The target was a bacterial YdhG-like domain-containing protein: MKSPKFNSVEEYLASLDPTKERTLRSVIDLILTQFPELESKMSWNVPNIHRNGKYVVGVCAYKHHLTFSPWSFRVIENFKVRLGKFVLFKNCFQIPVDWEIDEELVKDLVRARLAELD

The starting design was a 66-residue helical minibinder: QEMTVEELLAALAFLMYHLLSNDDITPEQAKKIRDIYEKVKRLPSPEEIRAAVDEAMDEMQDILNQ

Folding the sequences together gives this model.
Amino acid sequence: MKSPKFNSVEEYLASLDPTKERTLRSVIDLILTQFPELESKMSWNVPNIHRNGKYVVGVCAYKHHLTFSPWSFRVIENFKVRLGKFVLFKNCFQIPVDWEIDEELVKDLVRARLAELD
Amino acid sequence: QEMTVEELLAALAFLMYHLLSNDDITPEQAKKIRDIYEKVKRLPSPEEIRAAVDEAMDEMQDILNQ
């Protein structure tokens, strides 16, 4: 059976168990509030955040963890010391489903990605 | 405003690592997903890569439904 297709970020978030929904919604809301020029939309059936059609952040949920990507191999590499407690992939990292959001880390990752787009 | 080939490959890699982080994935599924990424990355031209990316993303996601 194929994964369900979601037509909006709200529909995707509503499909998650409450803990994952709350955490991902909080991350997305933090970013959109702090960077009001960005917008969220679905791409490849997961939430993404864009600036003028360029990808800035991608997030999603799995059974036991969430993922966060600043859409850049270089940003992940530059932050690897600060990301040292997380499981890292080349362009993303895993966060707990009930993560106590490190707001400064999230904002700094977004700023670093936006600087690449400028 | 069209995505470059580099941006399309980054999106495909993002999806690959996202799927590979699934705790329930089998080694066979993981290999199939990596093979799809490598096949697209090795296509000889930007035009072929661009044409293949959307289908590759669907194929990767379908692996977890098998």

The target site combined strand residues, including V46, K54, C60, T67, S69 and Q94, with surrounding loops. These supplied aromatic side chains (W44, Y62, W71, F89), polar groups (S3, N45, H64, H65, N91) and several lysines (K2, K5, K90).

Every structure and every effect on binding here came from computation, not experiment. Each variant was built on the best design so far, the incumbent, and compared with it. The first incumbent was the starting design, which could not be placed reliably on the target, so its residues had no contacts to assign.

## Variant 1

We began with E7->L in the binder's first helix and Q61->K in its third. With these in place, the target was predicted to be engaged worse than by the incumbent. Both made the binder more positive, perhaps unhelpful near so many target lysines, but no dependable pose supported that inference.

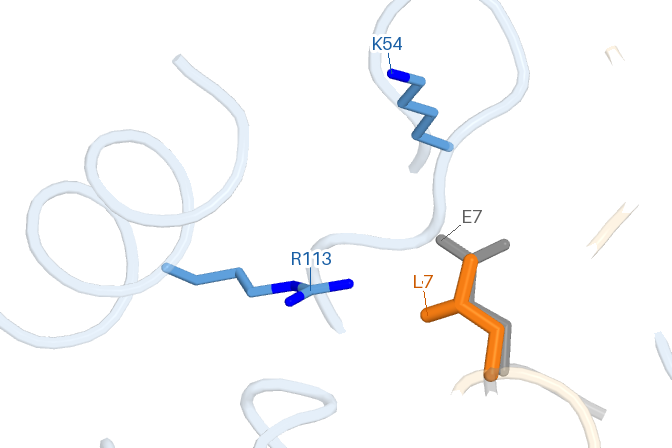
E7->L near target K54 and R113, with the old side chain gray, the new one orange and target residues blue. Only one of the repeated predictions is pictured each time, with dashes for its possible hydrogen bonds; a bond that most other predictions lack is treated as absent in the text.

## Variant 2

L19->A trimmed a first-helix side chain to a methyl group. Benchmarked against the incumbent, this variant ranked about equally for predicted binding. Its placement remained uncertain.

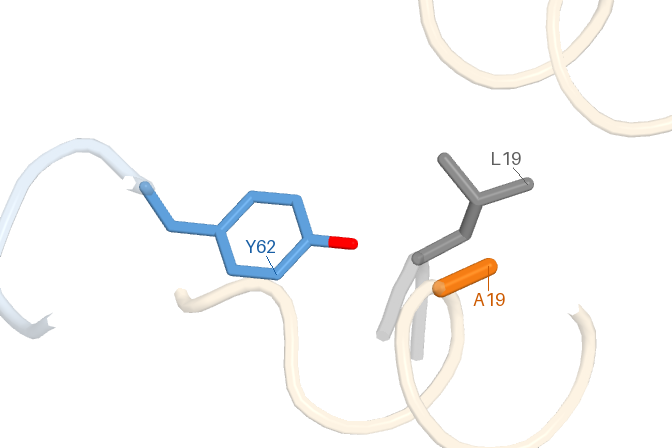
L19->A beside target Y62.

## Variant 3

Next came three leucines: E7->L and F14->L in the first helix, and D23->L in the following loop. In terms of modelled binding, they made the binder inferior to the incumbent. Trading two acids and a ring for greasy side chains produced no credible pose.

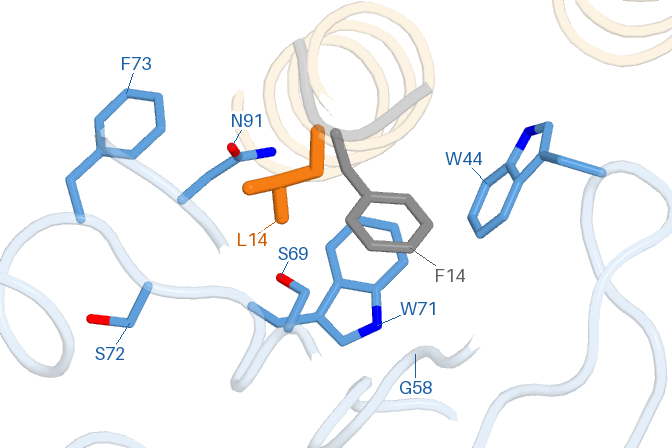
F14->L with target residues including W44, S69, W71 and N91.

## Variant 4

H18->Q in the first helix was paired with M57->R in the third. The target was predicted to be engaged about as well as by the incumbent, again without a settled interface.

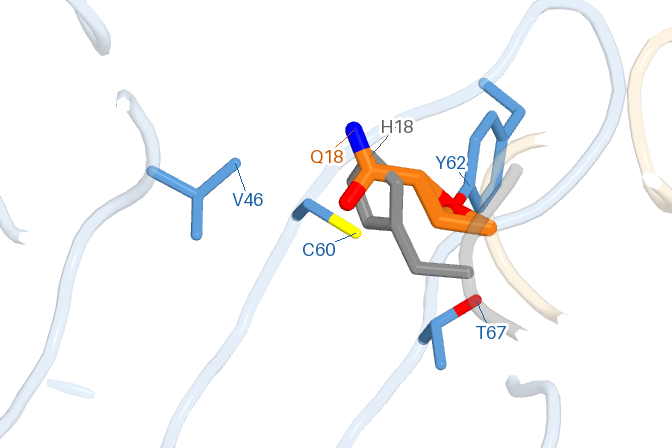
H18->Q among target V46, C60, Y62 and T67.

## Variant 5

E2->I and M3->H altered the binder's opening loop, while F14->H put a smaller, more polar ring in the first helix. The variant ranked about level with the incumbent for computed binding, and its position on the target stayed unresolved.

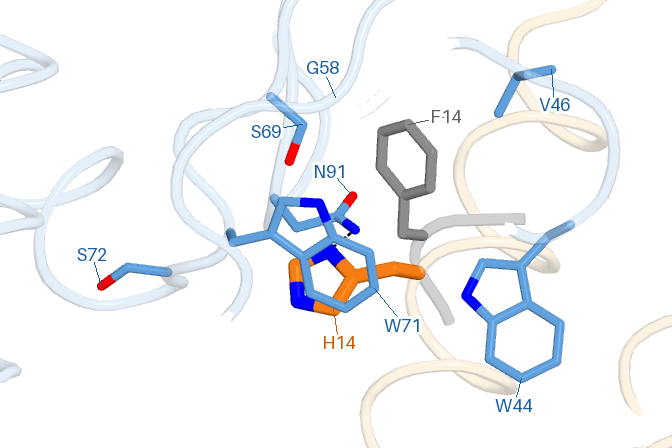
F14->H with target residues including W44, S69, W71 and N91.

## Variant 6

F14->Y added a hydroxyl to that ring, and Q61->A shortened a third-helix side chain. Together they made the binder's expected binding inferior to the incumbent's. No trustworthy contacts emerged to explain why.

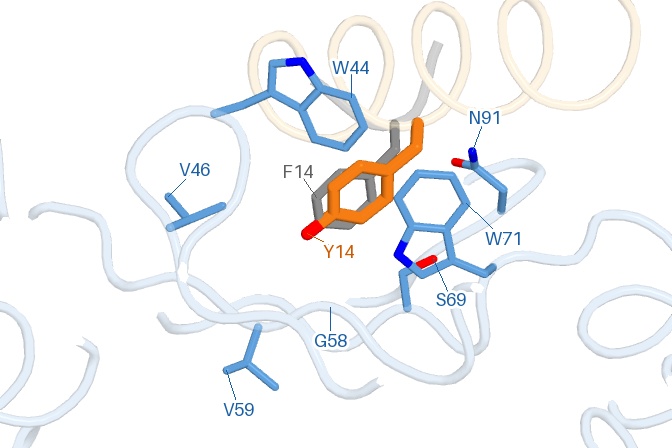
F14->Y with target residues including V46, S69, W71 and N91.

## Variant 7

A11->K and Y17->L changed the first helix, and D62->R reversed a charge in the third. The target was predicted to be engaged worse than by the incumbent. Added positive charge was again a possible cause, though the pose was too uncertain to tell.

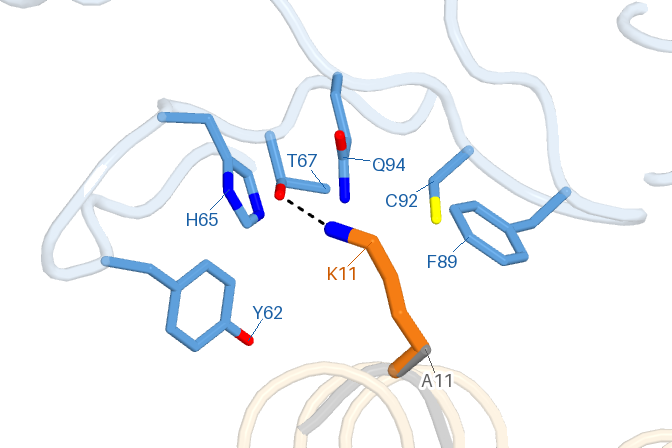
A11->K with target residues including Y62, T67 and F89, the old binder laid onto the new pose.

## Variant 8

Y17->D put a short acid in the first helix, and M57->H a ring in the third. Benchmarked against the incumbent, this variant ranked higher for predicted binding and replaced it.

Now we had a credible pose. Binder D17 lay against target F89 and N91, hydrogen-bonding to N91, including its backbone, while binder H57 rested on target W44. Carboxylates suit loop amides, and histidine can nestle against tryptophan, so either substitution might have anchored the binder.

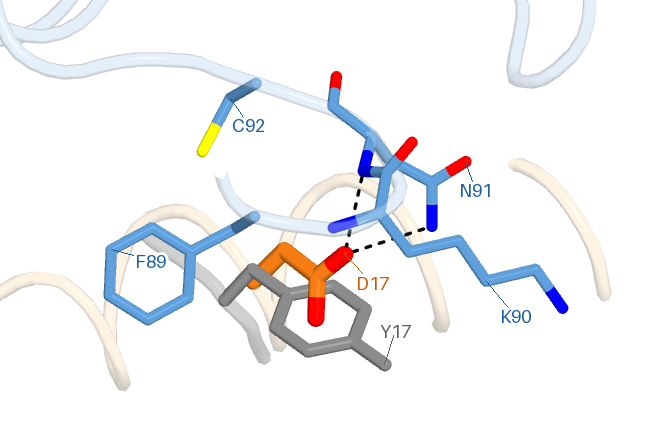
Y17->D beside target F89, K90, N91 and C92.

## Variant 9

E7->D shortened a first-helix acid that formed a salt bridge with target K54. In terms of modelled binding, this left the binder on par with the incumbent, which stayed. Binder D7 had no persistent partner, suggesting that the bridge contributed little.

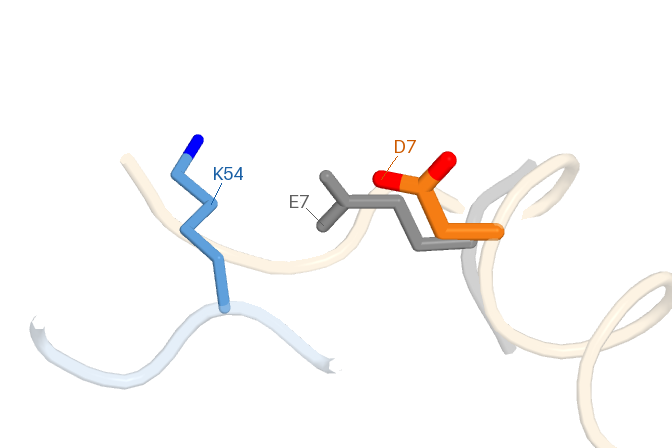
E7->D near target K54.

## Variant 10

F14->N replaced a ring lying against target W71, S72 and N91, and Q61->E charged a residue that only grazed target S3 and N45. With both in place, the target was predicted to be engaged better than by the incumbent, and both were kept.

Binder N14 still touched target W71 and N91 and added a hydrogen bond to S69. Binder E61 made a salt bridge with target K5 and a backbone hydrogen bond with S3. Each plausibly matched a polar partner, though their shares could not be separated.

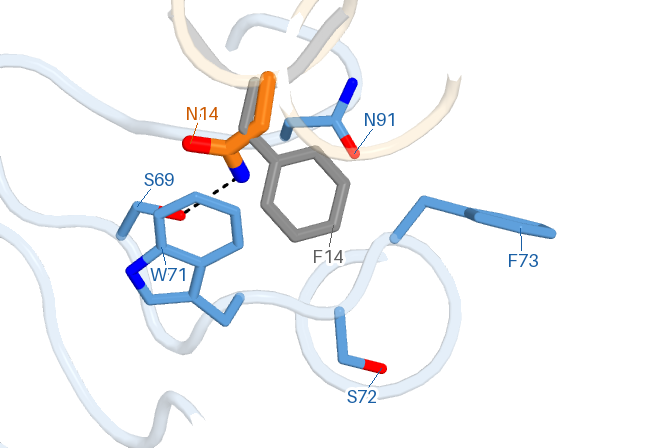
F14->N among target S69, W71, S72, F73 and N91.

## Variant 11

A13->E changed a first-helix residue that brushed target N91. H18->R replaced a histidine that hydrogen-bonded to target Y62 and T67 and also touched S69 and C92. N22->A trimmed a loop residue resting on target Y62. The variant ranked higher than the incumbent for computed binding and took its place.

Binder E13 formed a salt bridge with target K90. Binder R18 stretched across target V46, C60 and Y62, still hydrogen-bonding to Y62, which binder A22 also touched. Elsewhere, binder D23 exchanged a bond to target Q94 for bonds to the K63 and H64 backbone, and binder D58 lost a salt bridge to target K5. The new charge pair and arginine's long, partly greasy reach may have outweighed such losses.

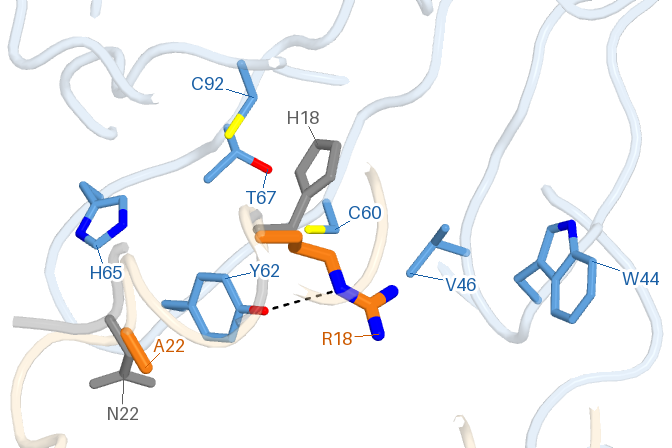
H18->R and N22->A with target residues including V46, C60, Y62 and T67.

## Variant 12

D58->N neutralized a third-helix acid that leaned on target K2. Expected binding was on par with the incumbent's, so D58 stayed. The asparagine made no lasting contact, implying that this one was dispensable.

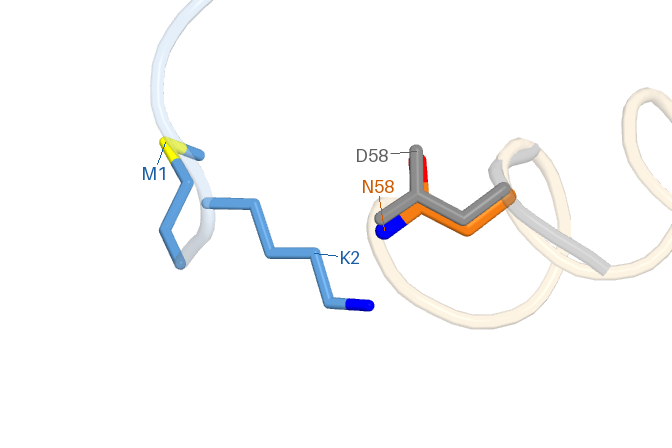
D58->N near target M1 and K2.

## Variant 13

L15->V shortened a first-helix side chain seated on target W44. The target was predicted to be engaged better than by the incumbent, and the valine was carried forward.

Binder V15 still met target W44, and binder R18 gained a hydrogen bond to that residue's backbone. Binder D17 moved against target K90, although it lost one bond to N91 and other contacts also dropped away. The smaller side chain may have let the helix settle more comfortably.

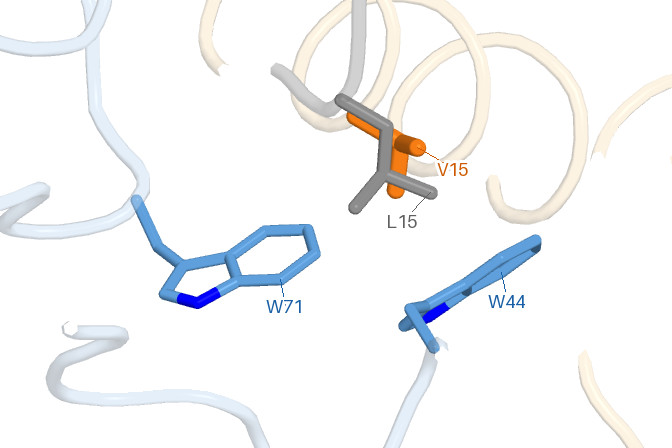
L15->V beside target W44 and W71.

## Variant 14

V15->M lengthened the residue on target W44, and A22->W enlarged the one on target Y62. S21->Y replaced a first-helix serine that touched target F89 and hydrogen-bonded to T67 and, through backbone, to H65 and Q94. Benchmarked against the incumbent, this variant ranked far lower for predicted binding.

The reliable pose vanished. Crowding at three close contacts was a likely cause, but no single substitution could be blamed.

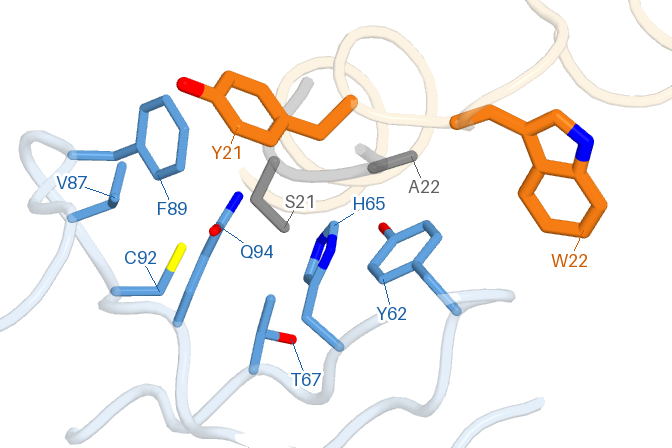
S21->Y and A22->W with target residues including Y62, H65, T67, F89 and Q94.

## Variant 15

N14->L replaced the amide that bonded to target S69 and touched W71 and N91, while A22->L added bulk against target Y62. In terms of modelled binding, the pair made the binder far inferior to the incumbent.

Again no dependable pose remained. Leucine could not supply the side-chain hydrogen bond at binder position 14 and may have been too large at 22; either could have mattered.

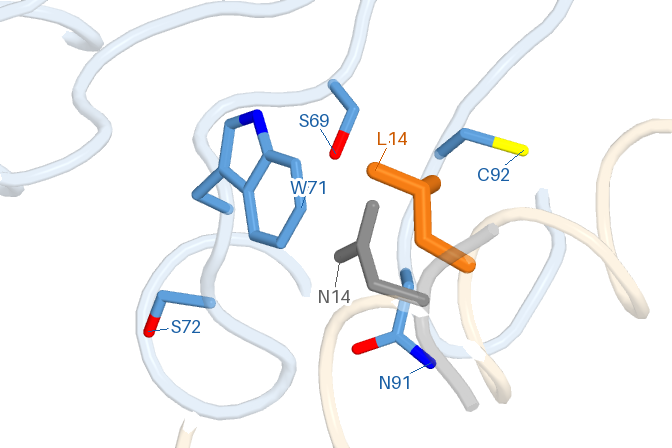
N14->L among target S69, W71, S72, N91 and C92.

## Variant 16

A10->Q in the first helix and Y37->F in the second changed residues without regular target contacts. The target was predicted to be engaged about as well as by the incumbent, which stayed. Neither new side chain found a steady partner, presumably explaining the indifference.

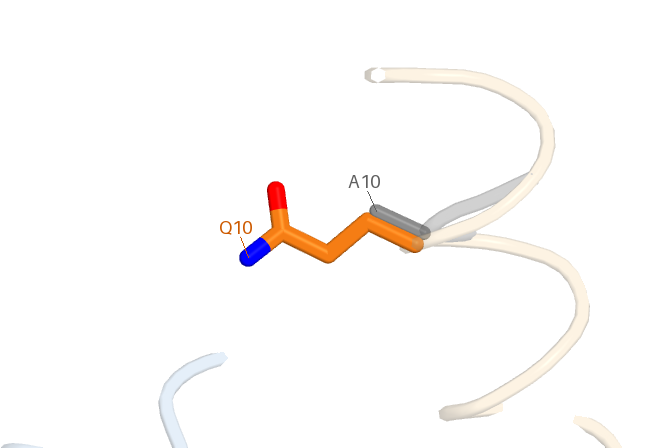
A10->Q, with no target residue close enough to draw.

## Variant 17

L19->F enlarged a first-helix residue that only skimmed target Y62. The variant ranked about equally with the incumbent for computed binding and was not kept. The ring also just skimmed Y62, and extra contacts elsewhere, such as binder E61 against target N45, brought no evident benefit.

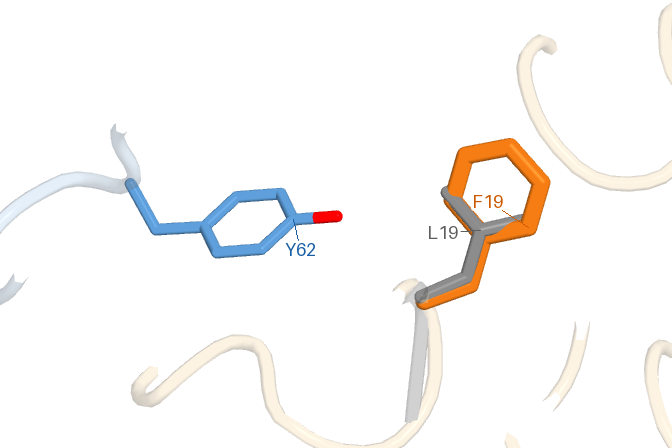
L19->F beside target Y62.

## Variant 18

L19->F, at the fringe of target Y62, was combined with V5->A, at a first-helix position lacking steady target contact. Expected binding was on par with the incumbent's, so neither was adopted. Both positions stayed peripheral. Salt bridges from binder E7 to target K54 and binder D62 to target K2 disappeared, at no apparent net cost.

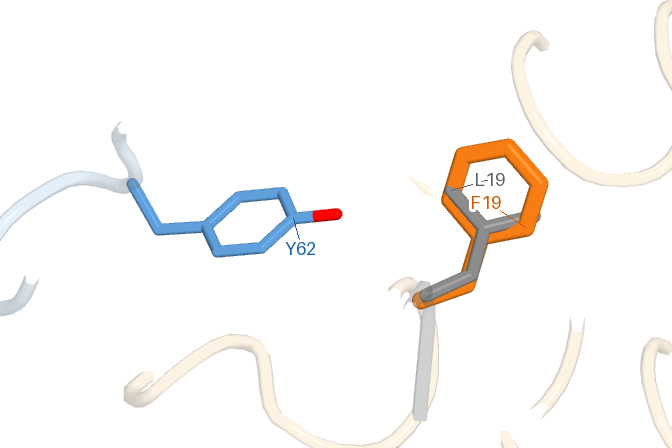
L19->F near target Y62.

## The resulting design

The best design was variant 13, predicted to bind far better than the start through a confidently modelled interface. It carried A13->E, F14->N, L15->V, Y17->D, H18->R, N22->A, M57->H and Q61->E.

Its sequence was: QEMTVEELLAALENVMDRLLSADDITPEQAKKIRDIYEKVKRLPSPEEIRAAVDEAHDEMEDILNQ

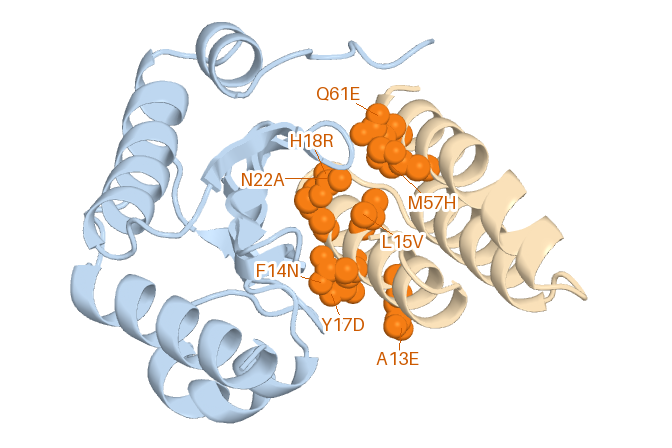
The final complex, with the target pale blue, the binder pale orange and side chains differing from the start as orange spheres.

So what did this target want? The predictions favored a first helix with closely fitted, largely polar side chains. Binder N14 supplied an amide for target S69, D17 a short acid for the K90 and N91 backbone, and E13 an acid for K90. Binder R18 provided a long side chain spanning target V46, C60 and Y62. Compact residues completed the fit: binder V15 on target W44, S21 by T67 and A22 on Y62, followed by D23 bonding to target H64 and H65.

From the third helix, the predictions favored binder H57 against target W44 and an acid at 61 facing target K5. Of the retained substitutions, only L15->V was tested alone, so the rest earned their support in groups.

The models tolerated the changes tried at binder positions 5, 10, 19, 37 and 58, and a shorter acid at 7. They argued against adding bulk across 15, 21 and 22, against leucines at 14 and 22 together and, more tentatively, against making the binder more positive overall opposite this lysine-rich site.